# A nanobody against N-acetylmuramoyl-L-alanine amidase

Our target is N-acetylmuramoyl-L-alanine amidase, or a domain of it: MPAGYTLDKNNVPYKKETGYYTVANVKGNNVRDGYSTNSRITGVLPNNATIKYDGAYCINGYRWITYIANNGQRCYIATGEVDKAGNRISSFGNFSAL

Our binder starts as this nanobody, numbered sequentially along the chain: DVQLVESGGGSVQAGGSLRLSCAASGKTSNIAAMGWFRQAPGKEREGVAAGSTFDGSTYYADSVKGRFTVSLDNAENTVYLQMNSLKPEDTALYYCAAIDSRRRSPSPLKDFDYWGQGTQVTVSS

Co-folded model of the target and the binder:
């Protein structure tokens, strides 16, 4: 389990974290209704777009950020690949503090 | 099996406004998101703005935030881009694009499924 993460009630590694994420990929970053690449795509964060997030998950081979959309639904974005120990292998964007 | 047609491009002085439209036709019932991209000569195509038909969320590139507004009219299958306070650096070919919610995507990153032909926006100083 990666440093700073704790297991939530579903045994998923979770970390409360607030920050900004800016996409650095010409393809864009899928926005989903869950922390799996099998979850429904509900939008796309285009290249150079920035979103504020309020938490992170480490599951299913990725580090995910999460935030509440305008309609109150929780959204998830995979921001980079992780290994089995949760170490970051890649990033699809840049992070910045509040 | 979705066709996107942009309109509303043109020439304007710096500080001016333009409104782009993109009408979708064909099998549009499963469009999950629509967005706008732009490409200036000699530059890579970049994302500008996108809107979700699912939850109404909108997303903007930092360079246009506060000046551009994306909106969707689901009844008309049309996405708009209101461009205010235009600058010469906004000069580009603007493309409409859309994502089909029925297509599974095993990747966190995806090109949009459908693209329009583009509409030129020229901002003179």
């Amino acid at each position: 389990m990666p440093a700073g993460y704790t297991l939530d009630k579903n045994n998923v590694p979770y970390k409360k974290e607030t920050g900004y994420y800016t996409v650095a990929n010409v393809k864009g970053n899928n926005v989903r209704d869950g922390y799996s690449t099998n979850s429904r795509i509900t939008g796309v964060l285009p290249n150079n777009a920035t979103i504020k997030y309020d938490g992170a998950y480490c599951i299913n081979g990725y580090r995910w950020i999460t935030y509440i959309a305008n309609n109150g639904q929780r959204c998830y974005i995979a921001t980079g690949e992780v290994d089995k120990a949760g170490n970051r292998i890649s990033s699809f964007g840049n992070f910045s503090a509040l | 099996d979705v066709q996107l047609v942009e309109s509303g491009g043109g020439s304007v002085q710096a500080g001016g406004s333009l409104r782009l439209s993109c009408a979708a036709s064909g099998k549009t019932s499963n469009i999950a998101a629509m967005g706008w991209f732009r490409q200036a000569p000699g530059k890579e195509r970049e994302g500008v703005a996108a809107g979700s038909t699912f939850d109404g969320s909108t997303y903007y590139a930092d360079s246009v935030k506060g000046r551009f507004t994306v909106s969707l009219d689901n009844a008309e299958n049309t996405v708009y881009l209101q461009m205010n306070s235009l600058k010469p650096e906004d000069t580009a070919l603007y493309y409409c694009a859309a994502i089909d919610s029925r297509r599974r995507s095993p990747s966190p990153l995806k090109d949009f499924d459908y693209w329009g032909q583009g509409t030129q926006v020229t901002v003179s100083s």

Every structure and outcome here is computed rather than measured, so the effects on binding could be mistaken.

## 1. Gly56 to Pro

We try Gly56 to Pro in the binder's CDR2, and predicted binding drops. The glycine only grazes the target's Asn70, yet with proline the mutant has no reliable placement. Glycine can adopt backbone angles that proline cannot, so the change may distort the loop. The starting design remains the parent, our best so far.

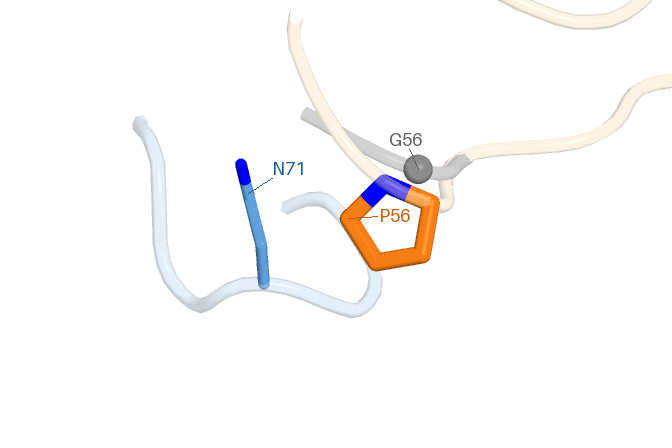
Gly56 to Pro near the target's Asn71, with the old side chain gray, the new one orange and target residues blue. Here and below, any dashes link polar atoms that lie close in one sampled model; the text follows the consensus of the predictions, so the two can differ.

## 2. Pro108 to Thr

With Pro108 to Thr in CDR3, the binder is predicted to hold the target far less firmly. The proline rests against the target's Tyr62, Ala78 and Phe92, and makes a backbone-to-backbone hydrogen bond with Asn30. The mutant's position is uncertain. Threonine probably suits this largely aromatic patch less well, and it lacks the ring that restrains the loop.

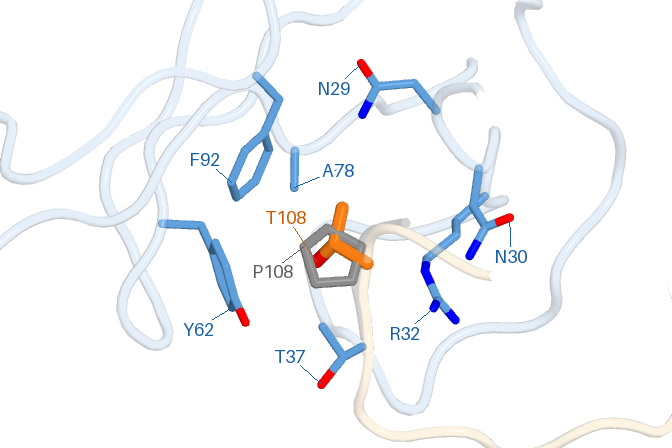
Pro108 to Thr, with the target's Asn30, Tyr62, Ala78 and Phe92.

## 3. Ser57 to Trp and Ser107 to Trp

Put Ser57 to Trp together with Ser107 to Trp, and the mutant is expected to fall far behind the parent. In CDR2, Ser57 brushes the target's Ala69 and Asn70; in CDR3, the backbone of Ser107 hydrogen-bonds to its Asn30 and Arg32. No dependable complex emerges. Either bulky tryptophan could crowd the interface, and we cannot say which does.

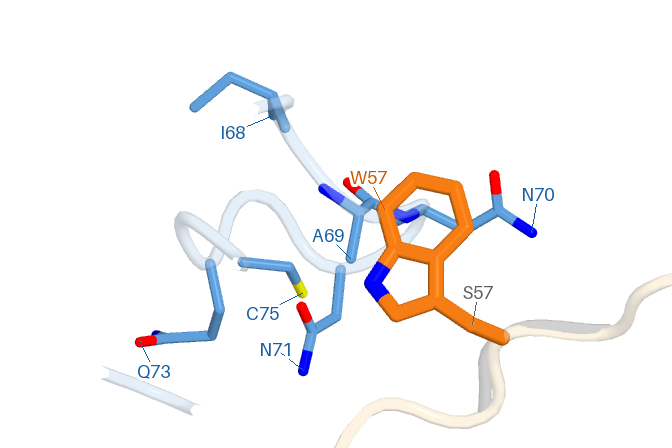
Ser57 to Trp, laid onto the parent's pose, near the target's Ala69, Asn70 and Asn71.

## 4. Ser105 to Asp and Asp111 to Arg

Grafting Ser105 to Asp and Asp111 to Arg onto the parent's CDR3 greatly loosens its modelled grip. Ser105 bonds through its backbone to the target's Arg32, and Asp111 lies against the target's Lys27. The mutant has no clear docking position. An arginine beside that lysine could be repelled, but the aspartate at 105 may share the blame.

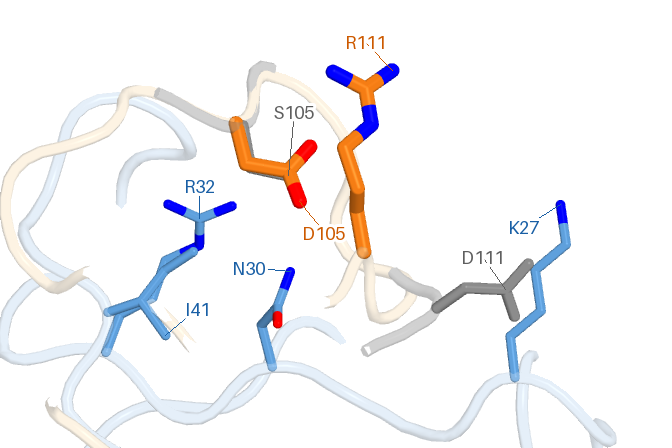
Ser105 to Asp and Asp111 to Arg, with the target's Lys27, Asn30, Arg32 and Ile41.

## 5. Ser105 to Gly

The Ser105 to Gly mutant is predicted to bind worse. You might think glycine could keep a backbone hydrogen bond to the target's Arg32, but the complex becomes uncertain. Perhaps the extra flexibility makes it harder to hold this stretch of CDR3 in place.

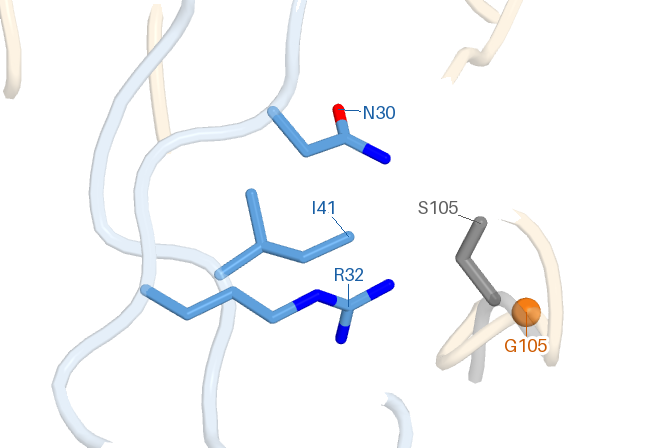
Ser105 to Gly beside the target's Asn30, Arg32 and Ile41.

## 6. Ser105 to Thr

We set Ser105 to Thr against the parent, and predicted binding is about the same. Threonine keeps the backbone bond to the target's Arg32 and adds contact with its Ile41, while the binder's Arg104 loses a hydrogen bond to the target's Asn38. The gain and loss may cancel, and we keep serine.

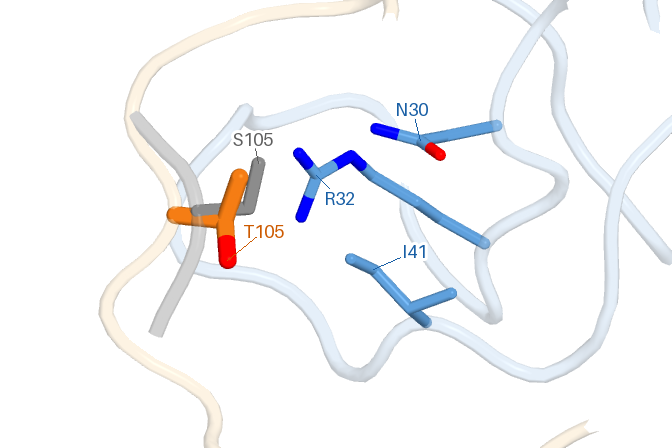
Ser105 to Thr beside the target's Asn30, Arg32 and Ile41.

## 7. Pro108 to Ser

We try Pro108 to Ser, and computed binding falls. The proline sits against the target's Tyr62, Ala78 and Phe92, whereas the serine mutant cannot be placed with confidence. A small polar side chain presumably offers those residues little, and leaves the backbone freer.

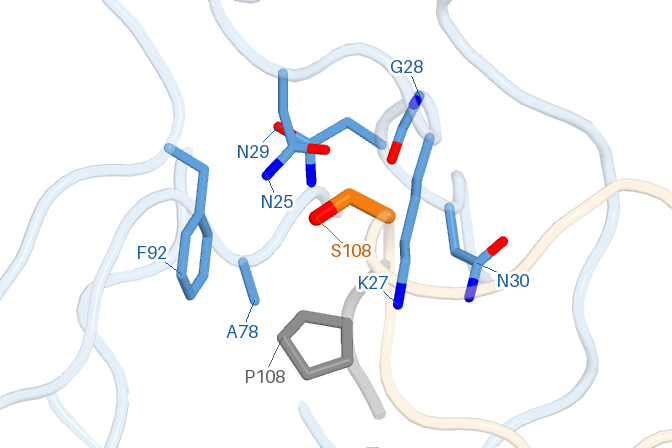
Pro108 to Ser, laid onto the parent's pose, with the target's Asn30, Ala78 and Phe92.

## 8. Pro108 to Asn

With Pro108 to Asn, the modelled hold on the target is much weaker. Again we have no trustworthy pose. An amide needs hydrogen-bonding partners, so it is probably a poor substitute for a nonpolar ring against the target's Tyr62 and Phe92.

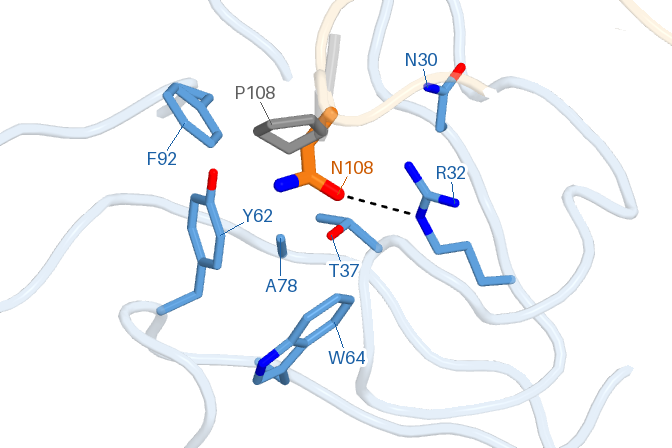
Pro108 to Asn, with the target's Asn30, Tyr62, Trp64 and Phe92.

## 9. Ala50 to Val and Phe54 to His

Combine Ala50 to Val with Phe54 to His, both in CDR2, and the mutant is expected to come out ahead. Ala50 lies against the target's Pro46, while valine only skims Val44. Phe54 leans on the target's Arg40 and Thr42, while histidine, a polar ring, hydrogen-bonds to Arg40.

Elsewhere, the binder's framework Asp62 gains contact with the target's Asn48 and Ala49, and a hydrogen bond to its Thr50 backbone. The binder's Tyr59 and Ala61 lose touch with the target's Ile51 and Asn48, respectively. We cannot credit either change alone, and both go into the new parent.

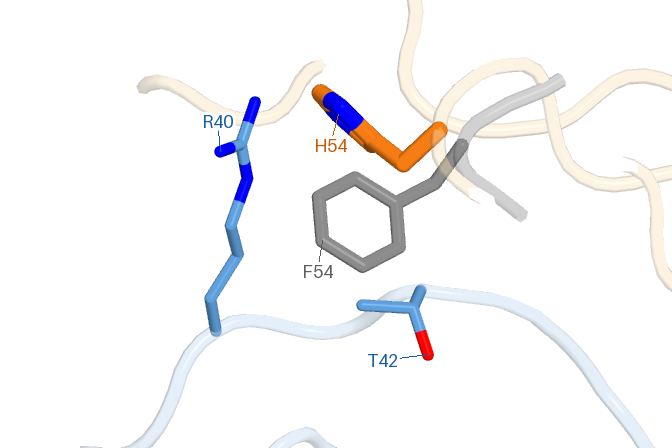
Phe54 to His beside the target's Arg40 and Thr42.

## 10. Ser57 to Asn

Grafting Ser57 to Asn onto this parent loosens its predicted grip. Where serine hardly reaches the target, asparagine meets Ala69 and hydrogen-bonds to the Asn70 backbone. But the binder's Asp55 loses contact with the target's Asn71, and Asp62 no longer nestles against the target's Asn48. The local gain seems to cost more elsewhere.

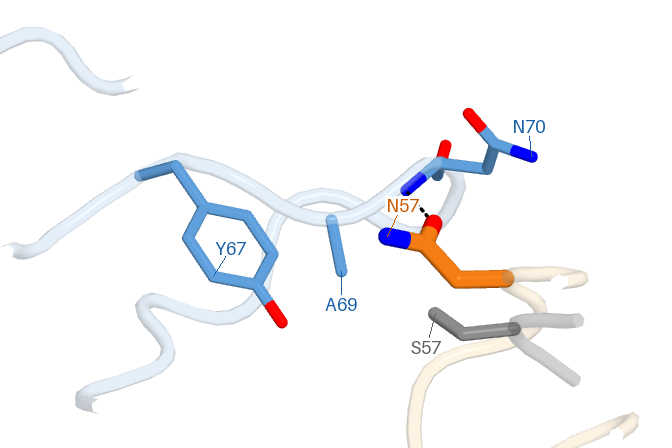
Ser57 to Asn, with the target's Tyr67, Ala69 and Asn70.

## 11. Tyr59 to Trp and Pro108 to Ala

The mutant with Tyr59 to Trp and Pro108 to Ala is predicted to bind far worse. In CDR2, Tyr59 covers the target's Val44, Leu45 and Tyr67, and hydrogen-bonds to that tyrosine; Pro108 meets the target's Tyr62 and Phe92. The mutant finds no convincing pose. Losing the proline could be enough, judging by earlier mutants, so we learn little about the tryptophan.

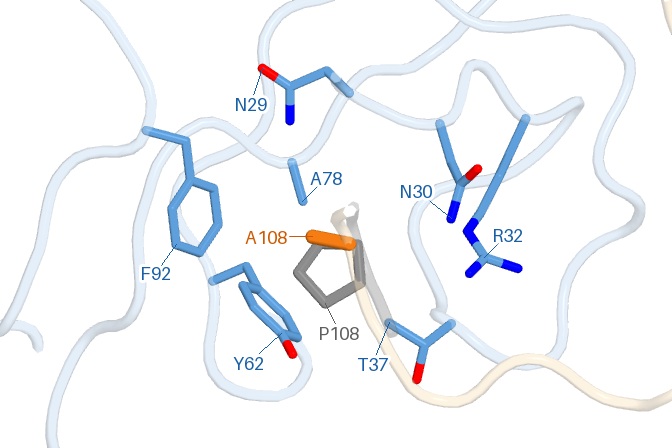
Pro108 to Ala, with the target's Asn30, Tyr62, Ala78 and Phe92.

## 12. Lys110 to Pro

We set Lys110 to Pro, in CDR3, against the parent, and predicted binding is far superior. Lysine contacts only the target's Val44. Proline keeps that contact and also fits along the target's Lys27, Gly28, Asn29 and Asn30. It may stiffen the loop in a useful shape, and it removes a positive charge near Lys27.

The binder's His54 also gains a hydrogen bond to the target's Gln73, and Pro108 regains the target's Ala78, though Asp62 slips off the target's Ala49. This becomes the parent.

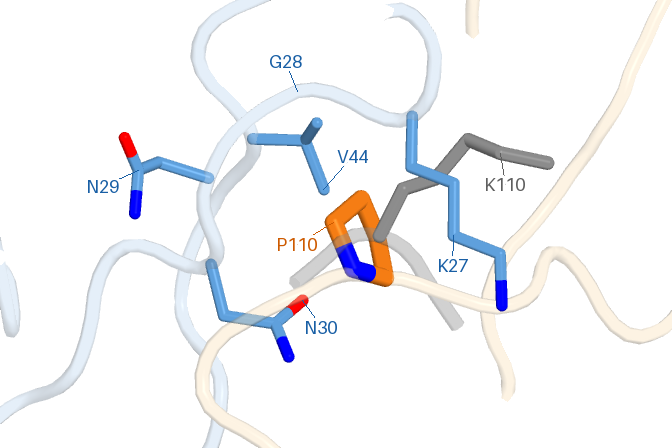
Lys110 to Pro, with the target's Lys27 through Asn30 and Val44.

## 13. Ala33 to Val

We try Ala33 to Val in CDR1, and predicted binding rises. Alanine scarcely reaches the target's Gly43, while valine sits snugly against it. Glycine leaves its backbone exposed, and the larger side chain plausibly fills the gap above it. The binder's Asp62 also recovers contact with the target's Ala49. We carry valine forward.

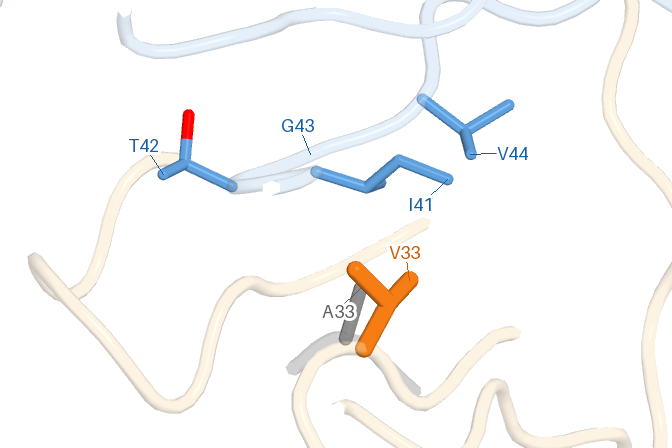
Ala33 to Val, facing the target's Ile41 through Val44.

## 14. Asp55 to Ala and Asp111 to Ser

With Asp55 to Ala and Asp111 to Ser, the binder is expected to hold about as firmly. Asp55 rests on the target's Asn71, and alanine hydrogen-bonds to that residue through its backbone. Asp111 forms a salt bridge with the target's Lys27 in this parent, while serine makes no lasting contact. The bridge looks dispensable, unless the alanine compensates. The parent stays.

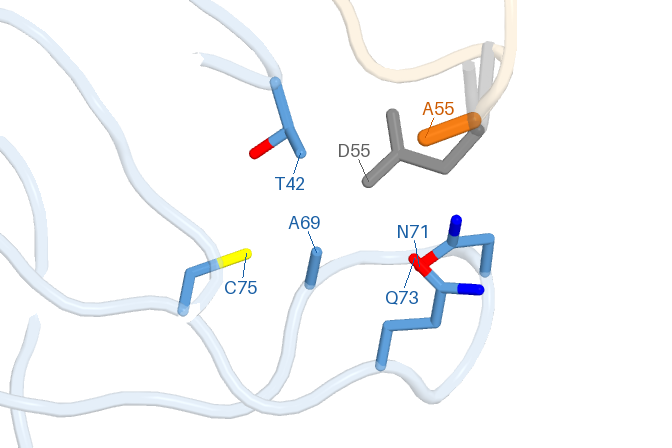
Asp55 to Ala, with the target's Thr42, Asn71 and Gln73.

## 15. Tyr59 to Phe

If we test Tyr59 to Phe, the prediction is about level with the parent. Phenylalanine loses the hydrogen bond to the target's Tyr67 and the contact with Ile51, but keeps Val31, Val44 and Leu45 and adds Gly43. This suggests that the ring on this hydrophobic patch matters more than the hydroxyl. We keep tyrosine.

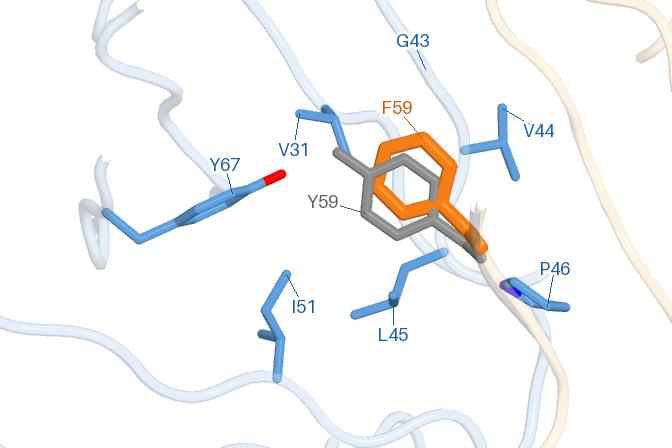
Tyr59 to Phe, with the target's Val31, Val44, Leu45, Ile51 and Tyr67.

## 16. Pro108 to Ile

Grafting Pro108 to Ile onto the parent weakens its computed grip. Isoleucine retains the target's Tyr62, Ala78 and Phe92, keeps a backbone bond to Asn30, and also reaches Thr37 and Trp64. Yet the binder's Ser105, Pro106 and Ser107 lose backbone hydrogen bonds to the target's Arg32, Thr37 and Asn30, respectively. So hydrophobicity seems insufficient: proline's compact ring probably keeps its neighbours aligned.

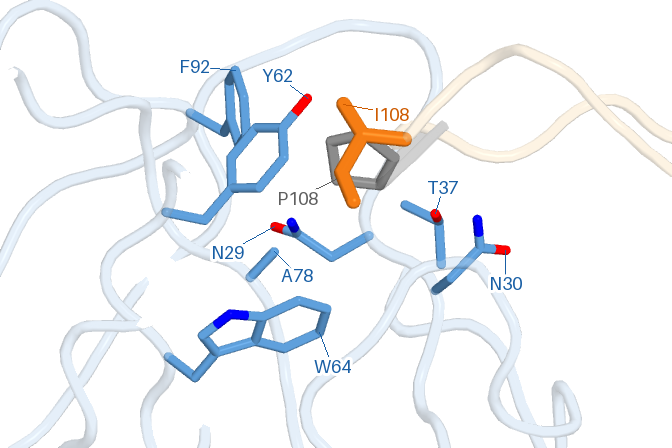
Pro108 to Ile, with the target's Thr37, Tyr62, Trp64, Ala78 and Phe92.

## 17. Asp55 to Glu

The Asp55 to Glu mutant is predicted to bind about as well. Aspartate lies against the target's Asn71; the longer glutamate reaches the target's Thr42, and its backbone hydrogen-bonds to Asn71. The charge is unchanged, the new contacts bring no clear benefit, and aspartate stays.

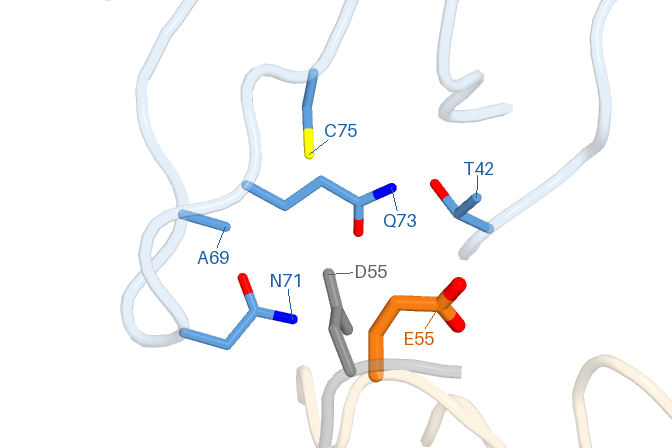
Asp55 to Glu, with the target's Thr42, Asn71 and Gln73.

## 18. Asp55 to Lys and Phe112 to Leu

We compare Asp55 to Lys plus Phe112 to Leu with the parent, and predicted binding is far inferior. Lysine keeps only a glancing contact with the target's Asn71. In CDR3, Phe112 rests on the target's Val44, while leucine has no stable partner. The reversed charge, the missing aromatic ring, or both could be responsible.

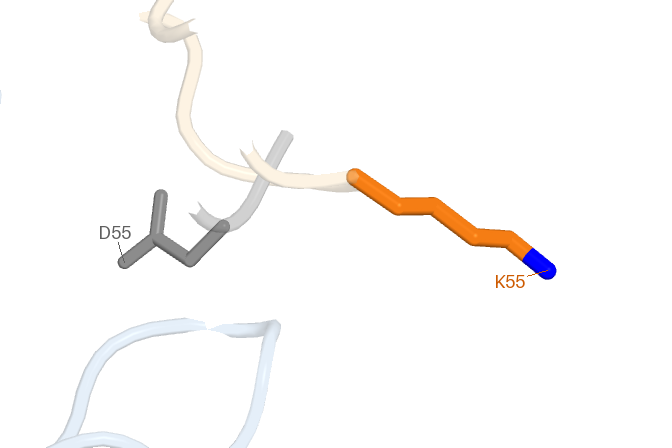
Asp55 to Lys, with the old binder laid onto the new pose and no target residue close enough to be drawn.

## 19. Pro106 to Ile

We try Pro106 to Ile in CDR3, and predicted binding holds steady. Both residues hydrogen-bond to the target's Thr37 through the backbone, which may be why the side chain makes little difference. The parent is kept.

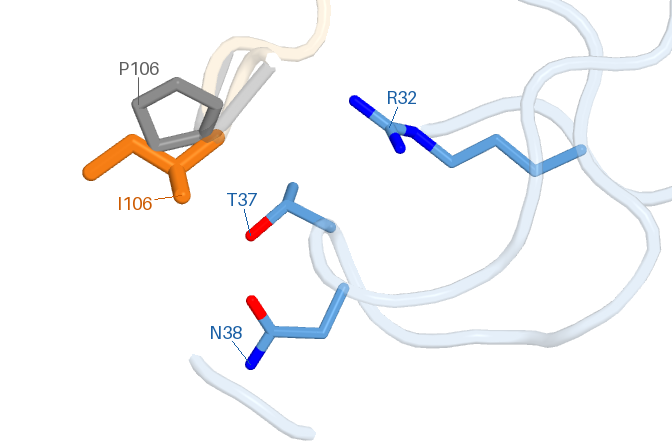
Pro106 to Ile, with the target's Arg32, Thr37 and Asn38.

## What this target wants

The best design is mutant 13, which carries Ala33 to Val, Ala50 to Val, Phe54 to His and Lys110 to Pro. Its interface is confidently modelled, and it is predicted to bind far better than the start.

Here is its sequence: DVQLVESGGGSVQAGGSLRLSCAASGKTSNIAVMGWFRQAPGKEREGVAVGSTHDGSTYYADSVKGRFTVSLDNAENTVYLQMNSLKPEDTALYYCAAIDSRRRSPSPLPDFDYWGQGTQVTVSS

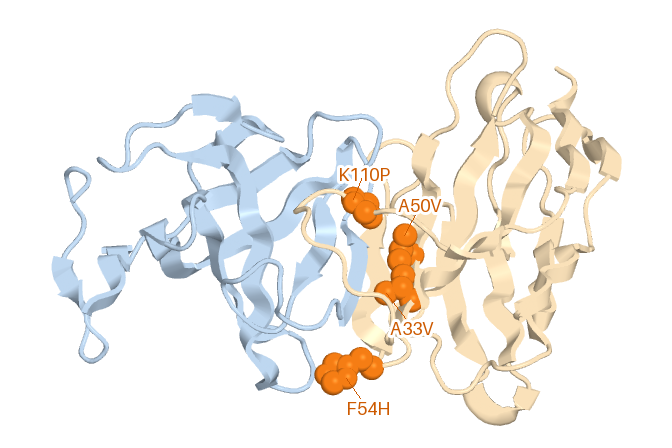
The final complex, with the target pale blue, the binder pale orange and the side chains that differ from the start as orange spheres.

In CDR3, the predictions favor proline at 108, against the target's Tyr62, Ala78 and Phe92, and proline at 110, along its Lys27 to Asn30. They favor keeping the backbone bonds from binder residues 105 to 107 to the target's Asn30, Arg32 and Thr37. Serine or threonine serves at 105, and proline or isoleucine at 106.

Around the target's Gly43, Val44 and Leu45, they favor nonpolar contact: valine at binder position 33, tyrosine or phenylalanine at 59, and probably phenylalanine at 112. Val50 and His54 are favored as a pair, with the histidine finally resting on the target's Arg40 and Thr42. The framework's Asp62 meets the target's Asn48 to Thr50, though it is never varied.

The predictions argue against replacing Pro108, and against glycine at 105, proline at 56 and asparagine at 57. Tryptophan at 57 or 107 and positive charge at 55 or 111 are suspect, but appear only in combinations. Above all, they favor filling gaps without disturbing the contacts already in place.